Designing an antibody Fv against an AlpA family phage regulatory protein

A tryptophan on a helix is the landmark of this site on the target, an AlpA family phage regulatory protein from Burkholderiales. Nearby, two strands and the loop between them present tyrosine, leucine, glycine, proline and lysine. The binder is an antibody Fv with a heavy and a light chain. All the structures here are predictions, and the effect of each mutation is judged from a model's assessment of the interface, with nothing measured.

Target sequence: MSEPVIPSGAQCLPPAKARAKFGKGNTWLWDKVKNDPDFPKPVYLGPKSPVFIEQHLDAYIAKCALRSAEAV

Starting design: VH: EVKLVESGGGLVKPGGSLKLSCTASGIIHEFGVESWVRQIPEKRLEWVASILYNGNKNYPDSVKGRFTISRDNVRNILYLQMSSLRSEDTALYYCARFDGDDYWGQGTLVTVSS VL: DIVMTQAAFSNPVTLGTSASISCRSTKSLVNSKGFTYLYWYLQKPGQSPQLLIYQGSNRASGVPDRFSSSGSGTDFTLRISRVEAEDVGVYYCAQDKNFTETFGGGTKLEIK

Residues are numbered sequentially along each chain, without an antibody numbering scheme. In the starting complex, heavy H29, F31 and D99 surround the landmark, target W30. The stretch from target Y44 to V51 meets both antibody chains, while light CDR-L2 lies near target P14 and A16.

The first variant carries light F99W, and its predicted affinity is higher than that of the starting design. The phenylalanine in CDR-L3 rests on target L45 and G46. Tryptophan keeps these contacts and extends to target Y44 and P47, although light Q55 loses a hydrogen bond to the backbone of target K48. The broader ring probably helps by covering more of this segment, where glycine leaves the backbone open to a flat side chain. The mutation is carried forward.

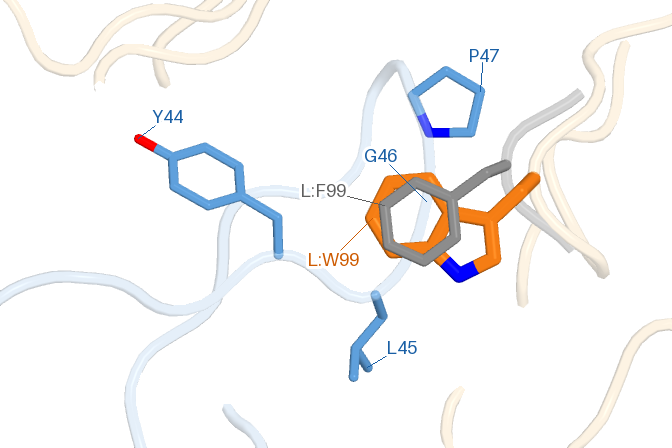
Light F99W beside target Y44, L45, G46 and P47, with the old side chain in gray, the new one in orange and target residues in blue. Throughout, dashed lines are the polar contacts of just the one model drawn; the discussion ignores those that don't recur across predictions.

With heavy F31K, the Fv is much less likely to bind, by the model, than the best design so far. In CDR-H1, the phenylalanine lies against target W30, V33, K34, K41 and P42, and its backbone hydrogen-bonds to target Y44. Lysine retains that bond and the helix contacts, but no longer packs against K41 or P42. Its positive charge also sits close to that of target K41, so repulsion may add to the cost of removing the ring.

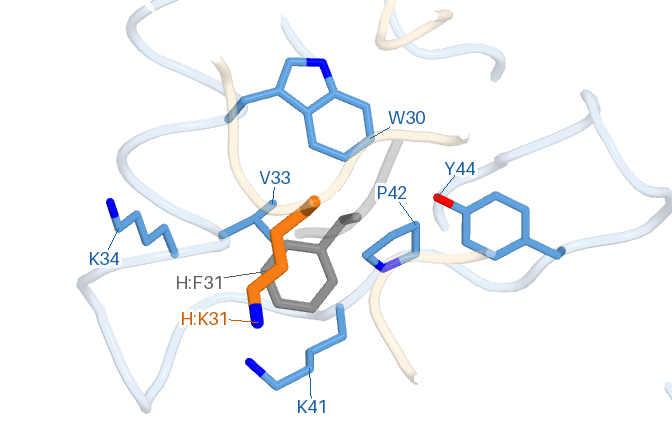
Heavy F31K with target W30, V33, K34, K41, P42 and Y44.

Heavy F31V is computed to be strongly unfavorable. Valine only grazes target W30 and loses the other contacts of the phenylalanine. The pose shifts, and the backbone bond to target Y44 now comes from heavy G32. Because valine is uncharged and nonpolar, the result suggests that this position needs reach and shape as well as hydrophobicity. Phenylalanine stays.

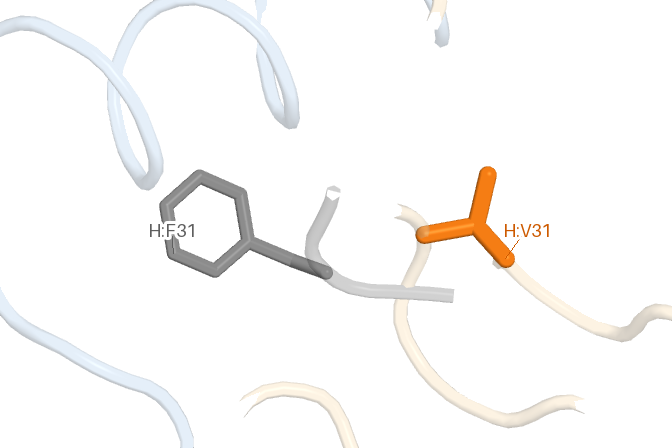
Heavy F31V, with the old binder laid onto the new pose and no target residue close enough to be drawn.

Heavy L52I, in CDR-H2, is predicted to improve binding. Both leucine and isoleucine pack against target Y44. Around them, heavy V33 trades contact with target K48 for P47, and light Y54 gains contact with target P14, while a few other contacts disappear. Branching closer to the backbone may seat the side chain better against the tyrosine, but the contacts do not establish a cause. The best design so far now holds heavy I52 and light W99.

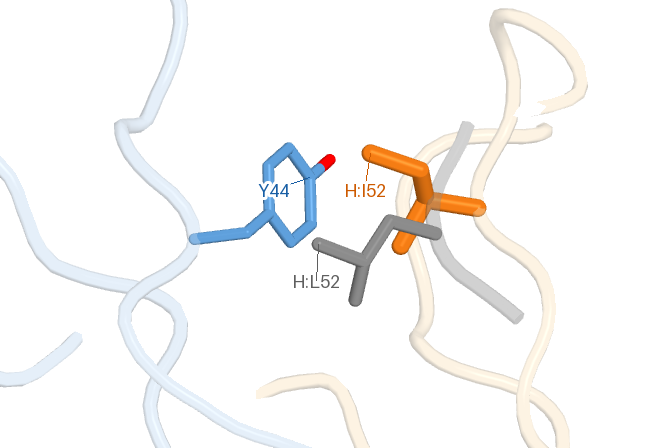
Heavy L52I next to target Y44.

Light N58W leaves predicted affinity essentially unchanged. In this comparison the asparagine in CDR-L2 only brushes target P14 and K17, whereas tryptophan packs against both. Added contact at this edge of the site evidently need not bring a benefit, and the mutation is not kept.

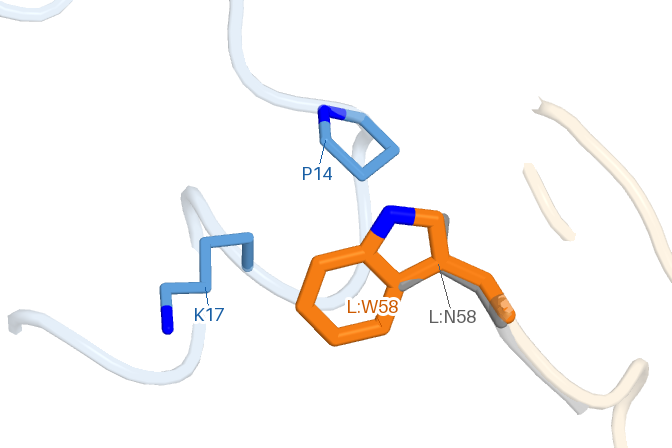
Light N58W near target P14 and K17.

The next variant combines heavy F98D with light W99F and is far inferior by the score. Heavy F98 in CDR-H3 lies against target K48 and P50, which aspartate hardly reaches, despite having a charge opposite to the lysine's. Light W99 in the best design so far both covers target Y44 through P47 and hydrogen-bonds to the Y44 backbone. Phenylalanine gives up Y44 and P47, keeps L45 and G46, and touches target M1, S2 and P4. The light mutation reverses an earlier gain, but the loss cannot be apportioned between the two changes.

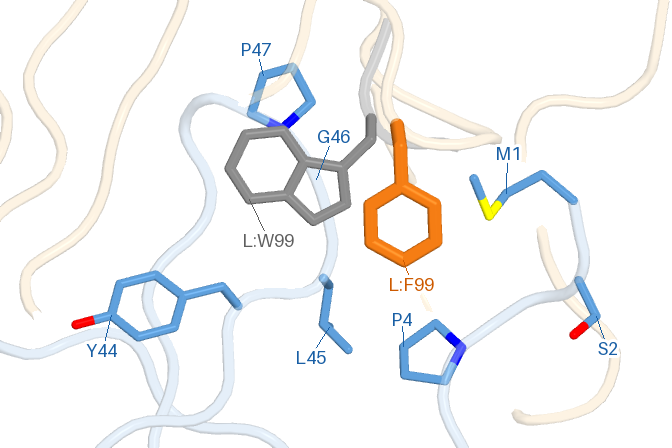
Light W99F, from the variant that also carries heavy F98D, with target M1, S2, P4, Y44, L45, G46 and P47.

Heavy N56T is computed to be neutral. Neither asparagine nor threonine at this CDR-H2 position makes a lasting contact with the target, which is consistent with the lack of effect. Asparagine is retained.

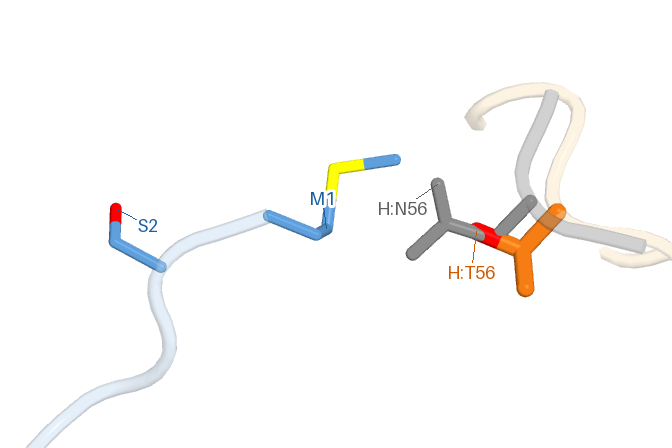
Heavy N56T with target M1 and S2.

For light W99M, predicted affinity is lower. Methionine contacts only target G46, giving up Y44, L45 and P47 along with the hydrogen bond to the Y44 backbone. It is long and nonpolar, but it has neither the flat face of tryptophan nor its ring NH, and those features probably account for the difference.

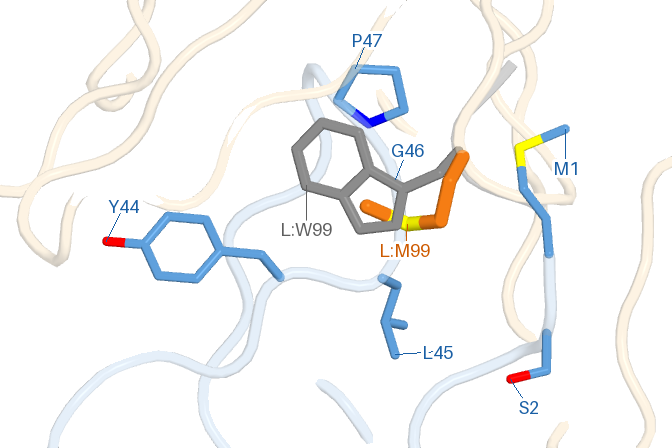
Light W99M with target M1, S2, Y44, L45, G46 and P47.

Heavy F31Q together with heavy D99Y is predicted to impair binding severely. Glutamine keeps the backbone bond to target Y44 but packs only against target V33, leaving W30, K34 and K41. In CDR-H3, aspartate had formed hydrogen bonds with target N26 and, through backbone, with W30. Tyrosine still lies against W30 but makes neither bond. Both mutations erode the contacts around the target tryptophan, and either could be responsible. Neither is adopted.

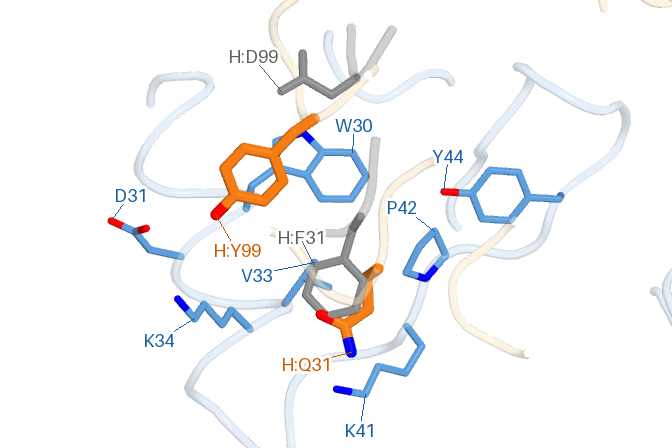
Heavy F31Q and D99Y with target W30, D31, V33, K34, K41, P42 and Y44.

The pairing of light F35Y and light Y39Q, both in CDR-L1, is superior by the score. Tyrosine at light 35 preserves the ring's packing on target L45, S49 and V51, loses target C12, and adds a hydrogen bond to S49. Glutamine at light 39 still lies against target K48, but lacks the old tyrosine's bonds to S49 and the K48 backbone. In effect, the job of bonding to target S49 passes from one position to the other, and heavy D101 also regains packing on target N26. The new arrangement may fit the loop better, though neither mutation is tested alone. Both join the best design so far.

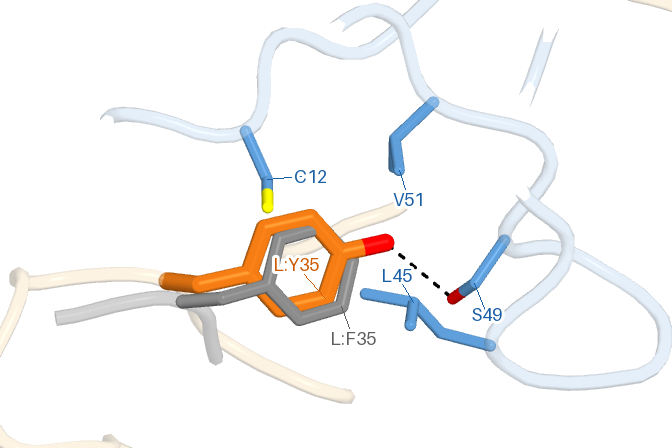
Light F35Y, from the variant that also carries light Y39Q, with target C12, L45, S49 and V51.

A variant with heavy D99G and light N58S is less likely to bind, by the model. Glycine maintains the backbone hydrogen bonds to target N26 and W30, but the aspartate's side-chain bond to N26 and its packing on W30 are gone. Light N58 now packs against target P14 and A16, and the shorter serine scarcely meets them. Each change removes side-chain contact, so their separate costs are unknown, and both are discarded.

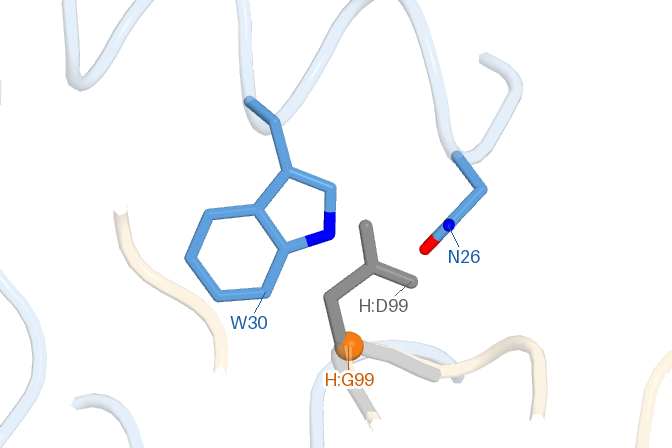
Heavy D99G, from the variant that also carries light N58S, with target N26 and W30.

Light W99Y gives a much lower predicted affinity. Tyrosine covers target G46 and P47 but misses Y44 and L45, and its hydroxyl does not replace the hydrogen bond to the Y44 backbone. Heavy F31 also loses contact with target K41. An aromatic ring with a hydrogen-bond donor is apparently insufficient unless it has the span and geometry of tryptophan.

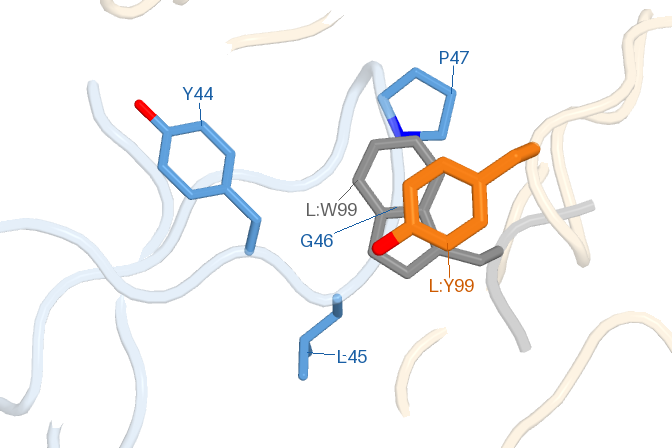
Light W99Y beside target Y44, L45, G46 and P47.

Light W99I is predicted to impair binding greatly. Isoleucine loses the whole segment from target Y44 to P47 and touches only target M1. The pose changes, and heavy W47 comes away from target P47. A compact, branched side chain seems poorly suited to a surface that the tryptophan covers by lying across it.

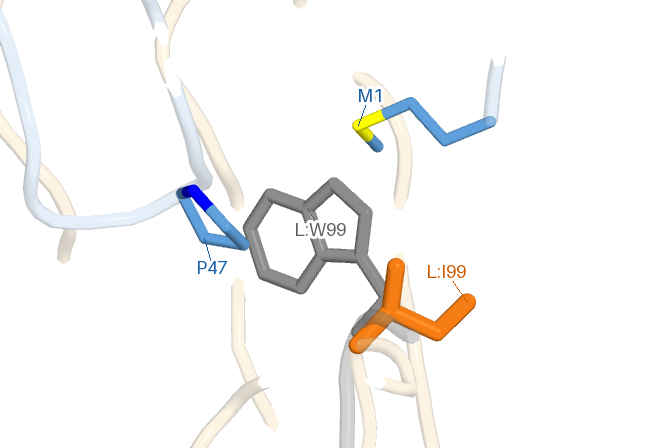
Light W99I with target M1 and P47, the old binder laid onto the new pose.

Heavy H29M combined with heavy F31Y is computed to be highly unfavorable. Histidine rests against target W30, whereas methionine finds no stable partner. Tyrosine at heavy 31 keeps target W30, V33 and K34 and replaces packing on K41 with a hydrogen bond, but the backbone bond to target Y44 disappears. Light W99 loses its own bond to Y44 as well. The added hydroxyl may displace the loop, or the missing histidine may be the greater cost. This variant cannot distinguish the two.

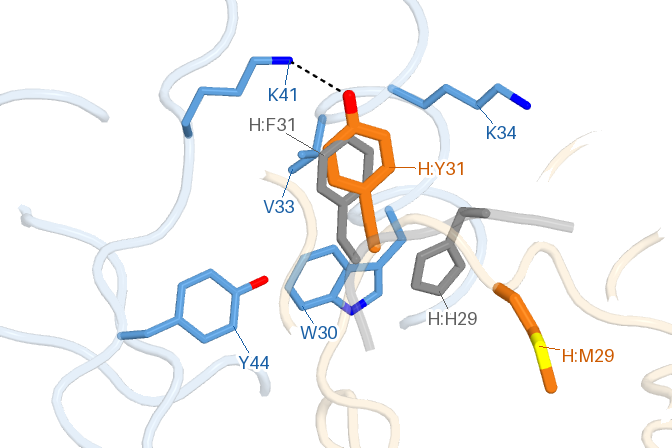
Heavy H29M and F31Y with target W30, V33, K34, K41 and Y44.

Heavy D99H makes the Fv far less likely to bind, by the model. All the hydrogen bonds from this position to target N26 and W30 vanish, and histidine makes only glancing contact with target W30, K34 and Y44. In the altered pose, heavy H29 also leaves target W30. Tyrosine likewise made no hydrogen bonds here, while glycine kept those of the backbone, suggesting that a bulky ring prevents CDR-H3 from settling against the helix.

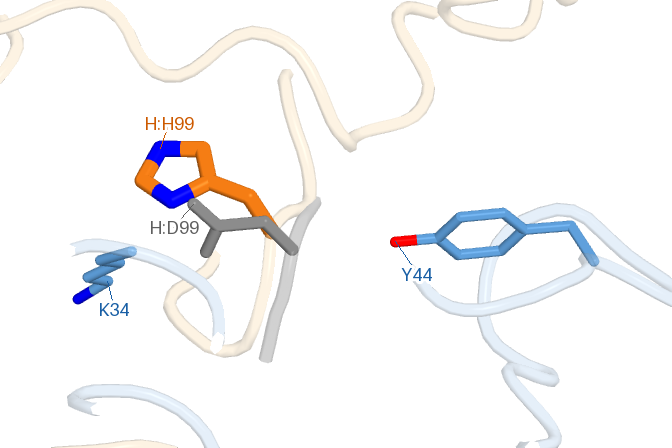
Heavy D99H with target K34 and Y44, the old binder laid onto the new pose.

Heavy F31M is markedly inferior by the score. Methionine preserves packing on target W30 and V33 and the backbone bond to target Y44, but loses target K34 and K41. The backbone bond from heavy I28 to target K34 is lost too. As with lysine and valine, the likely problem is that the replacement cannot match the phenyl ring in bridging the helix and the hydrocarbon portion of target K41.

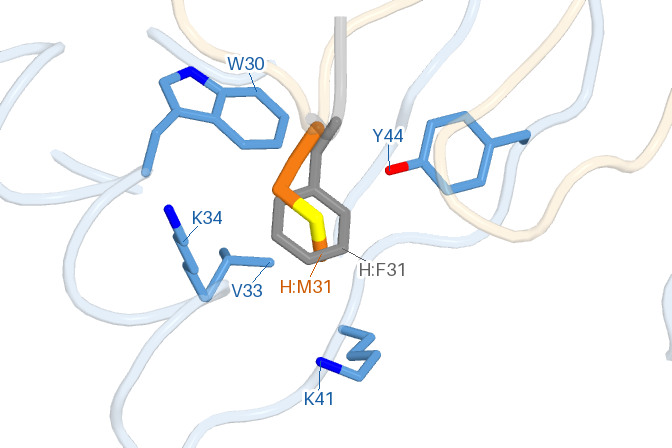
Heavy F31M with target W30, V33, K34, K41 and Y44.

The best design overall carries heavy L52I and light F35Y, Y39Q and F99W. Its predicted affinity is much higher than that of the starting design, and its interface is modelled with confidence, although whether it really binds remains unknown.

Final design: VH: EVKLVESGGGLVKPGGSLKLSCTASGIIHEFGVESWVRQIPEKRLEWVASIIYNGNKNYPDSVKGRFTISRDNVRNILYLQMSSLRSEDTALYYCARFDGDDYWGQGTLVTVSS VL: DIVMTQAAFSNPVTLGTSASISCRSTKSLVNSKGYTYLQWYLQKPGQSPQLLIYQGSNRASGVPDRFSSSGSGTDFTLRISRVEAEDVGVYYCAQDKNWTETFGGGTKLEIK

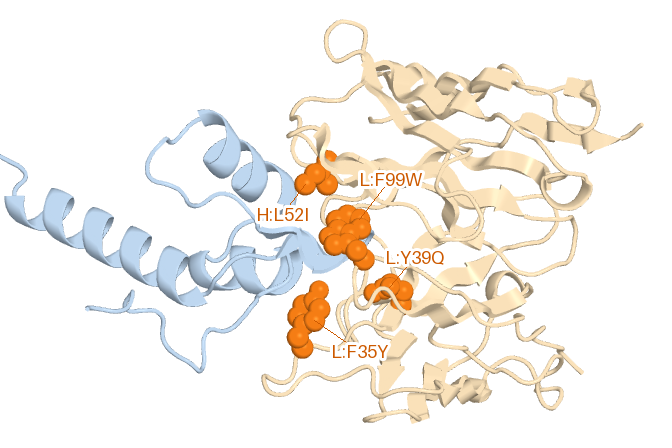
The whole final complex, with the target in pale blue, the binder in pale orange and the side chains that differ from the start as orange spheres.

For this target, the predictions favor two particular aromatic residues. Phenylalanine at heavy 31 bridges target W30, V33, K34 and K41, and tryptophan at light 99 spans target Y44 through P47 while bonding to the backbone. Heavy 99 is best left as aspartate, small enough to approach the helix and able to hydrogen-bond to target N26. Isoleucine is preferred to leucine at heavy 52, against target Y44, and light Y35 and Q39 are favored as a pair along target K48 and S49. Heavy H29 and F98 are reasonable to retain, though each was changed only alongside another mutation.

The predictions argue against charged, short or flexible replacements at heavy 31, smaller side chains at light 99 even when aromatic, and bulky rings at heavy 99. They show no benefit from tryptophan at light 58 or threonine at heavy 56. What they favor is a close fit to target W30 and to the stretch from Y44 to V51, with the backbone hydrogen bonds to target N26, W30 and Y44 intact.